The starting design is a nanobody of 117 residues, set against a mostly helical patch of FliT, the Shewanella flagellar chaperone for FliD.

Target sequence: MDTNLETTNAKIEDLLNQIEQTAAENDDSDKLVLLLLDSIRERQISIDSMINDAVDDTFAPSLSKQLKLTESFSRRASQIMSHRQNLLNLKRTHQRQVKVYQNIDANR

Starting nanobody: QVQLQESGGGLVQPGGSLRLSCAASGFTSSILLMRWYRQAPGEEREFVAFIILSIGKTNYADSVKGRFTISRDNGKNTLYLQMNSLKPEDTAVYFCVAVDEAGDSSWGQGTQVTVSS

Here is the predicted structure of the unmutated complex.
């Protein structure tokens, strides 16, 4: 098993945990998401390299483990991004409602 | 408990093409990847190509890159090997192999490919 891959897996797990525990409006959350995306890209490069080097069946359990982790990481990342998009949409709706009230009252 | 049946082998002239098929049946839900190997008389088995079923990633031996294409039916457990620009050096028995998530492999009985002028 590539030790860089296991280090990257641990980093992604830690970032996911921190992001899931941090409010999406927090500036630290934005930095954590950028680090997460970079780490996912790095992990995919390592997975592709492991696949290219595979010449026998002994790597199959390790690859199966990594593909299951890929599904888990992808699901959690998608949930995070969906939540952040929902919060952005709510902010846009609120700002439109405030602007409408301001325009109505301005000629008094 | 996967059963594999290869087909599509035969005699072909140099520069010709063949398409091998491998039908998988039985307990196929745990198959991680499928491979083609080949073995010429008096030689050890040689890796040809594989495909990881869940992600569609493929790999080829250098000796067949650009000439052979591994693929499968969408949603089915049938593996194909399209062999183009065949050379006498490609003459061998071709085996289909399924490897499960635990690393256990199942082998077909093989199909003969003969490339001769």
């Amino acid at each position: 098993m590539d030790t860089n891959l296991e280090t990257t897996n641990a980093k992604i797990e830690d970032l996911l945990n921190q992001i899931e525990q941090t409010a999406a409006e927090n500036d630290d959350s934005d930095k954590l998401v950028l680090l997460l995306l970079d780490s996912i890209r790095e992990r995919q490069i390592s997975i592709d390299s492991m696949i290219n080097d595979a010449v026998d069946d002994t790597f199959a359990p390790s690859l199966s483990k990594q593909l299951k982790l890929t599904e888990s990481f992808s699901r959690r990342a998608s949930q995070i991004m969906s939540h952040r998009q929902n919060l952005l949409n709510l902010k846009r709706t609120h700002q439109r409602q405030v602007k409408v009230y301001q325009n109505i009252d301005a000629n008094r | 408990q996967v059963q594999l049946q290869e087909s599509g082998g035969g005699l072909v002239q140099p520069g010709g093409s063949l398409r091998l098929s491998c039908a998988a049946s039985g307990f196929t839900s745990s198959i991680l990847l499928m491979r083609w190997y080949r073995q010429a008389p008096g030689e050890e088995r040689e890796f040809v190509a594989f495909i990881i079923l869940s992600i569609g990633k493929t790999n080829y031996a250098d000796s067949v890159k650009g000439r052979f294409t591994i693929s499968r039916d969408n949603g089915k457990n049938t593996l194909y090997l399209q062999m183009n620009s065949l050379k006498p050096e490609d003459t061998a028995v071709y085996f289909c192999v399924a490897v499960d998530e635990a690393g256990d492999s199942s082998w077909g009985q093989g199909t003969q490919v003969t490339v001769s002028s």

Residues are numbered sequentially along each chain, not by an antibody scheme. Every structure and outcome here is computed, and none has been measured in an assay.

In the binder's CDR1, Leu32 rests on target Ala60, Leu63 and Ser64, while Arg35 forms a salt bridge with target Asp57 and a hydrogen bond to the backbone of Asp56. In CDR2, Phe50, Ile52 and Lys57 gather around target Ile51. Binder Ile52 also reaches target Leu63, Ile55 meets target Leu67, and Asn59 hydrogen-bonds to the backbone of target Asn52. In CDR3, Val99 lies against target Asp57 and Glu101 against target Ser64.

All mutations are in the binder. Each design is made from and compared with the parent, meaning the best design so far, initially this starting one.

Q: Does L32S+R35M+E101L leave predicted binding intact?

A: No, it impairs it severely, and the model cannot place the binder reliably. Serine is too small to fill Leu32's place against target Ala60, Leu63 and Ser64. Methionine lacks the charge that pairs Arg35 with target Asp57, and leucine replaces the CDR3 glutamate beside target Ser64. Any of these could contribute.

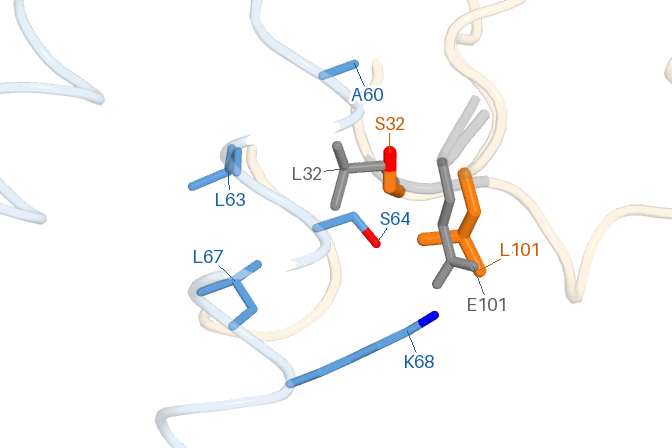
L32S and E101L overlaid near target Ala60, Leu63 and Ser64, with old side chains gray, new ones orange and target residues blue. Each close-up shows one of several predicted models, with close polar atoms joined by dashes; only those that persist from model to model count as bonds in the text.

Q: What is the predicted verdict on F50Y+K57H: tighter, looser or the same binding?

A: Tighter. In CDR2, Tyr50 keeps the ring against target Ile51 and adds a hydrogen bond to target Asp48. His57 gives up the lysine's contact with Ile51 to lie against target Gln44 and Asp48, hydrogen-bonding to both. Binder Ile52 trades target Leu63 for Leu67, Arg35 loses its backbone hydrogen bond, and Glu101 eases off target Ser64. The new polar pairings probably outweigh those losses. This design becomes the parent.

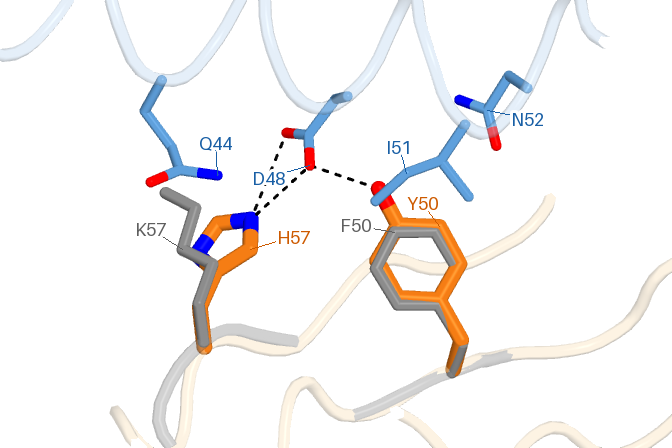
F50Y and K57H overlaid beside target Gln44, Asp48, Ile51 and Asn52.

Q: Is modelled complex formation favoured or disfavoured by Y50I+E101Q+G103R?

A: Strongly disfavoured, with no dependable binding position. Isoleucine has neither the ring that Tyr50 lays on target Ile51 nor its hydroxyl for Asp48. In CDR3, Glu101 only grazes target Ala60, Pro61 and Ser64, and Gly103 skims Asp57 and Ala60, where arginine may be too bulky. Losing the tyrosine is a plausible cause, though it is not isolated.

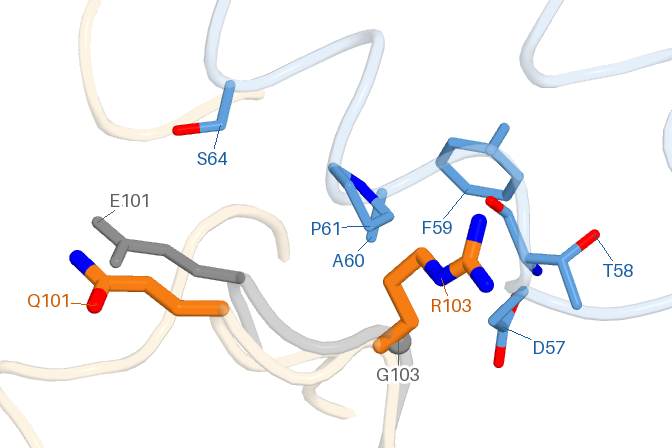
E101Q and G103R overlaid near target Asp57, Ala60, Pro61 and Ser64.

Q: Does Y50R+V99H sacrifice predicted binding strength?

A: Yes, a great deal, and no convincing complex emerges. Arginine might seem a natural partner for target Asp48, but its flexible chain may be a poor substitute for Tyr50's ring against Ile51. Histidine also crowds the CDR3 spot where compact Val99 meets target Asp57, so the blame cannot be divided.

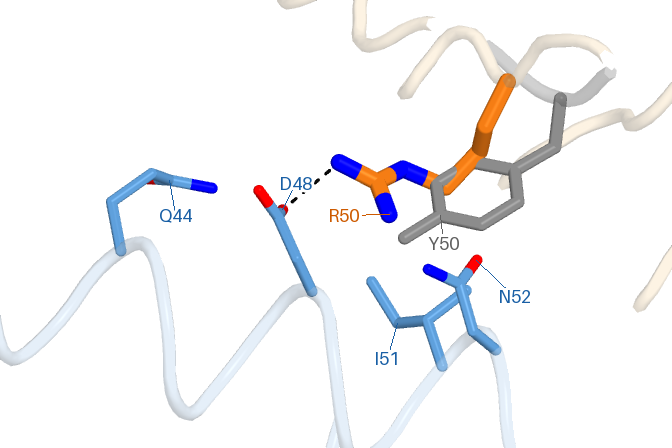
Y50R beside target Gln44, Asp48, Ile51 and Asn52.

Q: Would you keep L32R+L33Q+V99T or drop it?

A: Drop it; predicted binding suffers. In the parent, Leu32 covers target Ala60, Leu63 and Ser64, and its CDR1 neighbour Leu33 meets target Phe59. The variant docks differently: Arg32 forms a salt bridge with target Glu13 and touches Leu69, Gln33 hydrogen-bonds to target Glu13 and Asn17, and Thr99 has no lasting partner in place of Asp57. The polar replacements appear ill suited to the original, largely nonpolar patch.

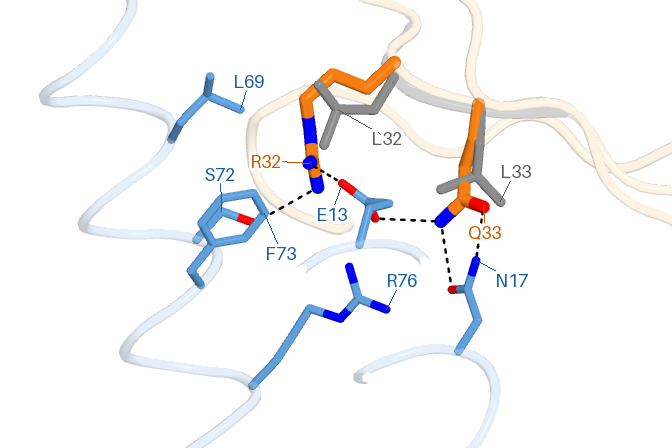
L32R and L33Q overlaid near target Glu13, Asn17 and Leu69.

Q: Does predicted binding stay intact with I52L+S54R+A102S?

A: Yes, and it improves. In CDR2, Ser54 only brushes target Leu67, whereas Arg54 stretches along Leu67 and Lys68 to form a salt bridge with Glu71. Leu52 keeps the isoleucine's contacts with target Ile51 and Leu67, and binder Ile55 now settles against Leu67 too. Ser102, like the alanine, only skims target Ala60 and Pro61. The arginine's reach and charge are the likeliest explanation, although it is not tested alone. All three mutations pass into the new parent.

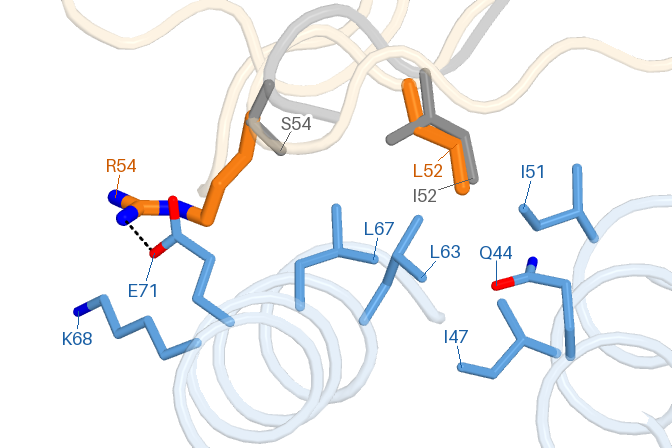
I52L and S54R beside target Ile51, Leu67, Lys68 and Glu71.

Q: Is binding with Y50F+R54S predicted to be tighter, looser or the same?

A: Much looser, with no trustworthy placement. These reversions remove the hydroxyl that bonds to target Asp48 and the side chain that reaches target Glu71. The starting design docks with both Phe50 and Ser54, so neither rules out a complex by itself. In this parent, however, the polar links appear to matter greatly, singly or together.

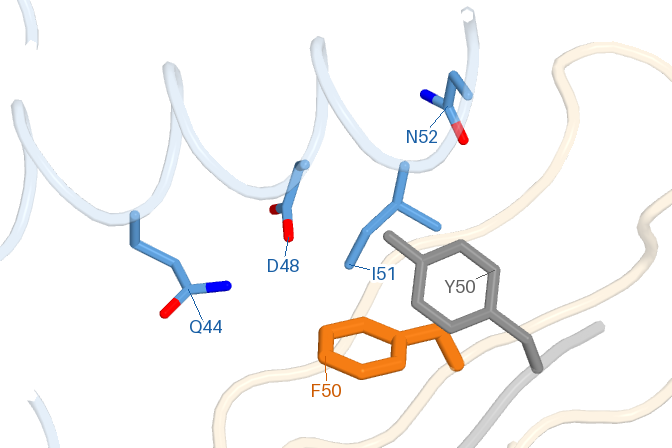
Y50F beside target Gln44, Asp48, Ile51 and Asn52.

Q: Does L52I+H57L favour or disfavour the predicted complex?

A: It strongly disfavours it, and the docking becomes uncertain. Leucine cannot make His57's hydrogen bonds to target Gln44 and Asp48. Isoleucine at 52 already serves against target Ile51 and Leu67 in an earlier parent, so suspicion falls mainly on putting a greasy side chain at the polar site of position 57.

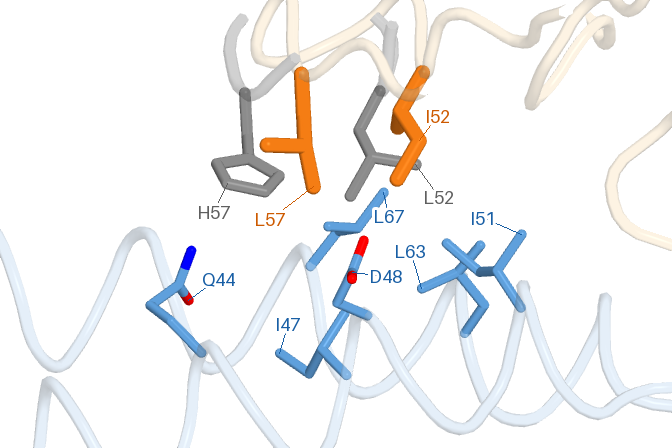
L52I and H57L near target Gln44, Asp48, Ile51 and Leu67.

Q: Does L32D+I55L cost predicted binding strength?

A: Yes, heavily. The parent's Leu32 spans target Ala60, Leu63, Ser64 and Leu67. Asp32 hydrogen-bonds to Ser64 and still touches Leu67, but leaves the others. Leu55 keeps target Thr70 and loses Leu67, while Arg54 lies less closely against target Glu71. New hydrogen bonds from binder Arg35 to the target's Ile51 backbone and from binder Tyr37 to target Asp57 do not compensate. A charge on this nonpolar patch is probably costly.

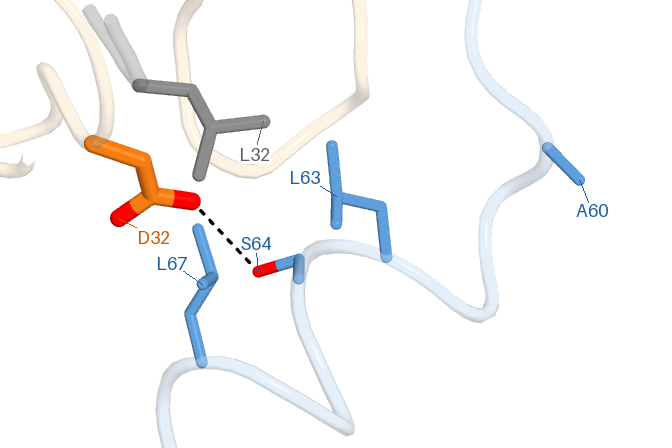
L32D beside target Ala60, Leu63, Ser64 and Leu67.

Q: Is R35K+G103Y one to keep or to drop?

A: Drop it; predicted binding suffers badly. Lys35 stays positive but loses the salt bridge to target Asp57, merely grazing Ile51 and Ala54. Tyr103 spreads over target Phe59, Ala60, Pro61 and Ser64, where glycine hardly reaches the surface. The binder shifts, bringing its framework Tyr37 and Phe47 onto the target, while Leu32 leaves target Ala60 and Leu63 and Leu52 leaves target Ile51. The new contacts seem to come at the expense of better ones.

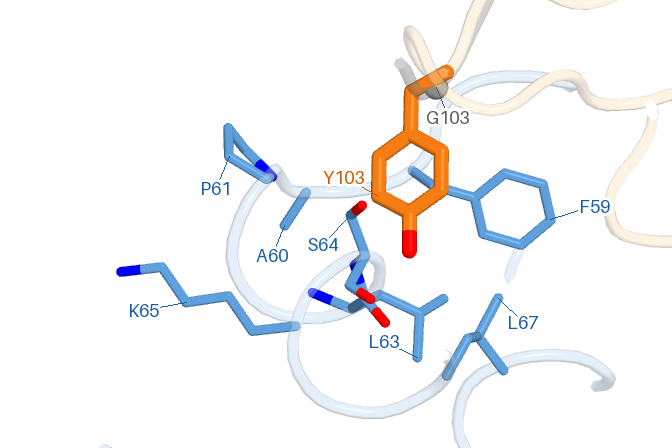
G103Y overlaid near target Phe59, Ala60, Pro61 and Ser64.

Q: Does L33N+N59V+S102N leave modelled binding intact?

A: No, it is greatly impaired, and the binder finds no reliable seat. Asparagine replaces the leucine that lies against target Phe59, a poor chemical match for an aromatic ring. Valine removes a polar group near target Asp48 and Asn52, and position 102 grows beside target Ala60 and Pro61. The parent's contacts at 59 and 102 are faint, which points tentatively to Leu33.

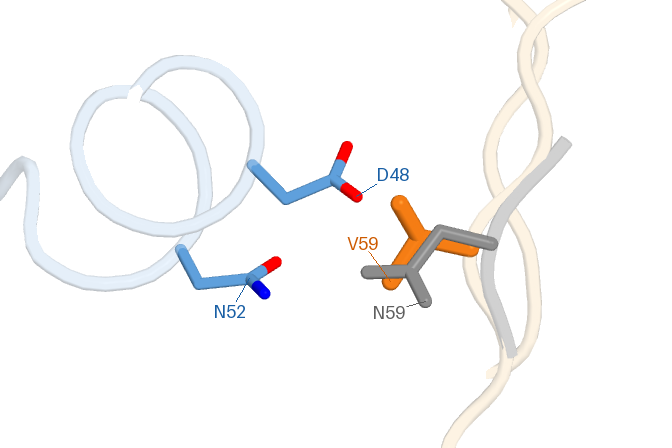
N59V overlaid beside target Asp48 and Asn52.

Q: What is the predicted verdict on V99K+E101L: tighter, looser or the same?

A: Much looser. Lys99 turns the valine's simple contact with target Asp57 into a salt bridge and also touches Leu63. Leu101 meets target Lys68 instead of skimming Ala60, Pro61 and Ser64. But the binder shifts: Leu32 loses target Ala60 and Leu63, and Leu33 exchanges target Phe59 for Leu67. The added salt bridge apparently cannot repay that disturbance of CDR1.

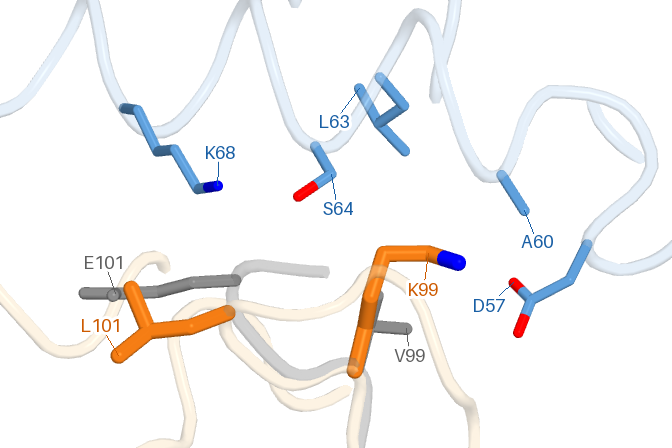
V99K and E101L overlaid near target Asp57, Leu63 and Lys68.

Q: Is predicted complex formation favoured or disfavoured by G56N+D104R?

A: Favoured. Neither position 56 in CDR2 nor 104 in CDR3 holds a lasting contact with the target, before or after, so the contacts do not explain the gain. An effect on loop shape or overall charge is possible but unproven. This design becomes the parent.

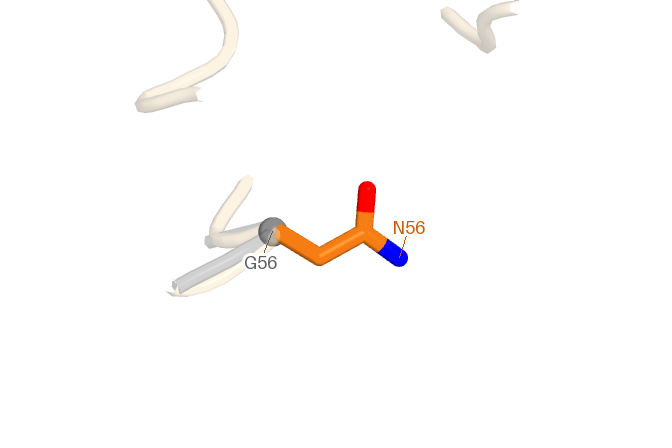
G56N, with no target residue near enough to draw.

Q: Does T28I+I31L+D100T sacrifice predicted strength?

A: No, it is about preserved. CDR1 positions 28 and 31 stay clear of the target, and Thr100 in CDR3 grazes target Ala60 just as the aspartate does. Binder Leu32 loses its contact with target Leu67 at no evident cost. The parent is retained.

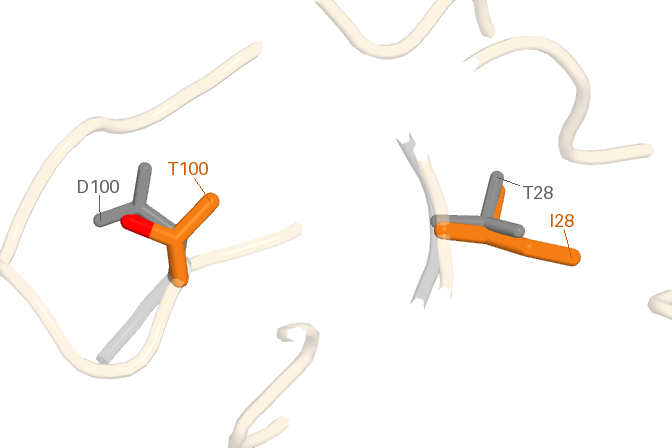
T28I and D100T, with no target residue near enough to draw.

Q: Would you keep D100T+S105N or drop it?

A: Either way; predicted binding hardly shifts, so the parent stays. In CDR3, Asn105 hydrogen-bonds to target Asp57 as Ser105 does, which suggests that either small donor serves. Position 100 again only brushes target Ala60.

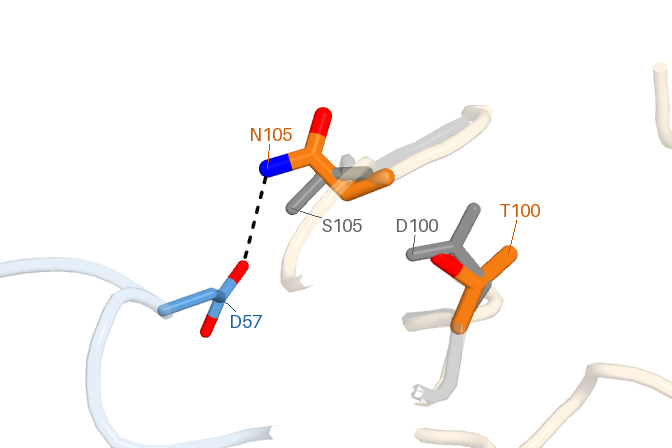
D100T and S105N, with target Asp57.

Q: Does T28I+S105N leave predicted binding intact?

A: Yes, essentially untouched. Position 28 engages no target residue as either threonine or isoleucine, and Asn105 preserves the hydrogen bond to target Asp57. Neither mutation is carried forward.

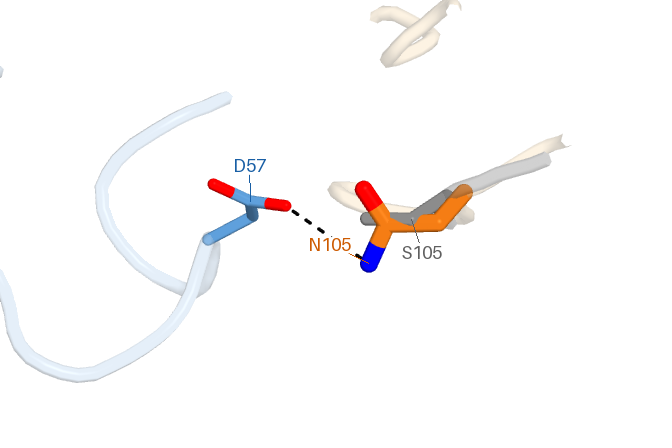
S105N beside target Asp57.

Q: Is T28I+I31L predicted to bind more tightly, more loosely or the same?

A: About the same, and the parent stands. Both CDR1 positions remain off the interface. Neighbouring Leu32 again loses target Leu67, which suggests that this particular contact is dispensable.

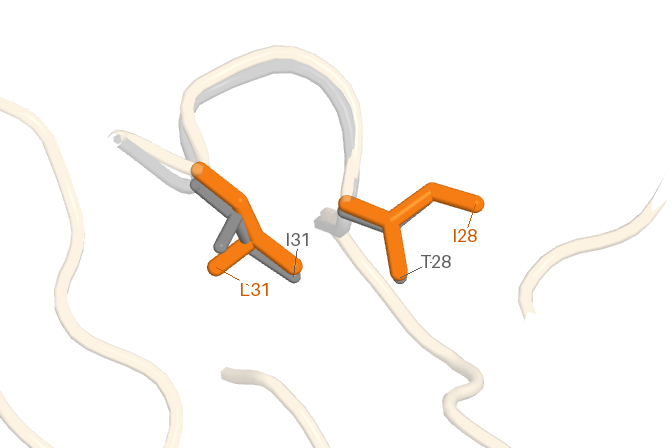
T28I and I31L, with no target residue near enough to draw.

Q: Is the modelled complex favoured or disfavoured by L32P+N59I?

A: Strongly disfavoured, with no credible docking. Proline lacks Leu32's reach across target Ala60, Leu63, Ser64 and Leu67, and it may distort CDR1. Isoleucine replaces the polar Asn59, which in this parent lies against the charged target Asp48. Both changes are plausible causes.

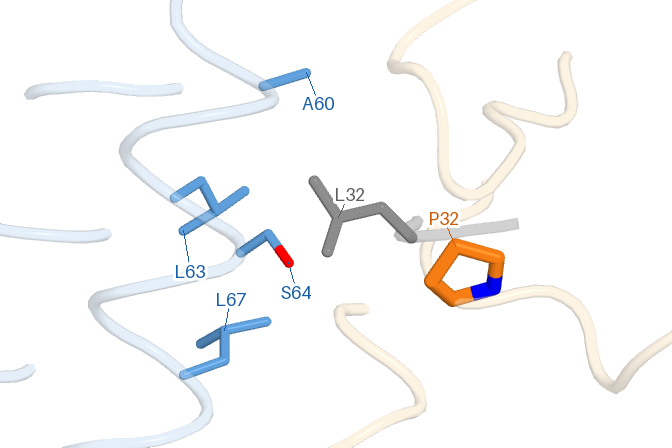
L32P overlaid beside target Ala60, Leu63, Ser64 and Leu67.

Q: Does I31L+S105N give up predicted binding strength?

A: No, it holds roughly steady, and the parent is kept. Leu31 stays off the target and Asn105 keeps the hydrogen bond to target Asp57. Binder Leu32 slips from target Leu67, as in the other designs carrying I31L.

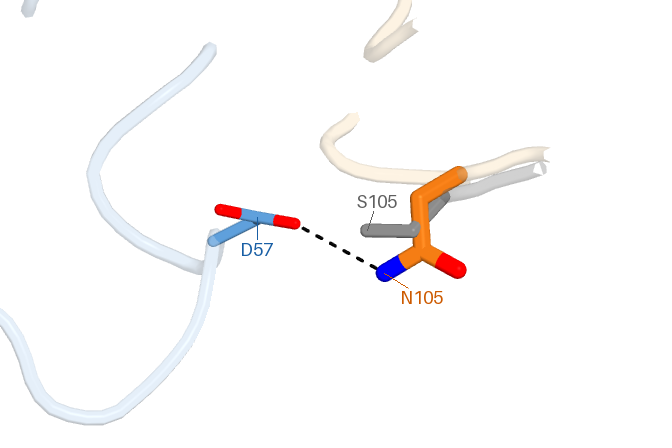
S105N with target Asp57.

The best design overall is the parent produced by G56N+D104R. It carries F50Y+I52L+S54R+G56N+K57H+A102S+D104R and is predicted to bind far better than the start, with a confidently modelled interface.

Final nanobody: QVQLQESGGGLVQPGGSLRLSCAASGFTSSILLMRWYRQAPGEEREFVAYILLRINHTNYADSVKGRFTISRDNGKNTLYLQMNSLKPEDTAVYFCVAVDESGRSSWGQGTQVTVSS

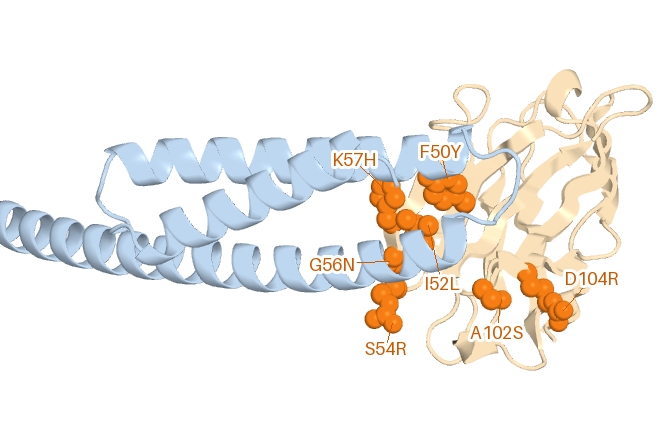
The whole final complex, with the target pale blue, the binder pale orange and side chains that differ from the start as orange spheres.

The predictions favour a nonpolar centre with polar links around it, though mutations come in groups and each position's role is inferred. In the centre, they favour binder Leu32 over target Ala60, Leu63 and Ser64, Leu33 against target Phe59, leucine or isoleucine at 52 between target Ile51 and Leu67, and Ile55 on target Leu67 and Thr70.

Around it, they favour rings that can hydrogen-bond: binder Tyr50 for target Asp48 and Ile51, and His57 for target Gln44 and Asp48, with polar Asn59 alongside. Binder Arg54 suits target Glu71 despite passing close to the like-charged Lys68. Target Asp57 is best served by binder Arg35, a compact Val99, and serine or asparagine at 105. Asn56 and Arg104 are favoured together without a visible contact, while positions 28, 31 and 100 tolerate the substitutions tried.

The predictions argue against polar residues or proline in place of Leu32, polar residues at 33, replacing Tyr50 or Arg35, greasy side chains at 57 or 59, and bulk at 99 or 103. Above all, they disfavour new contacts that come with moving the CDR1 leucines off their patch.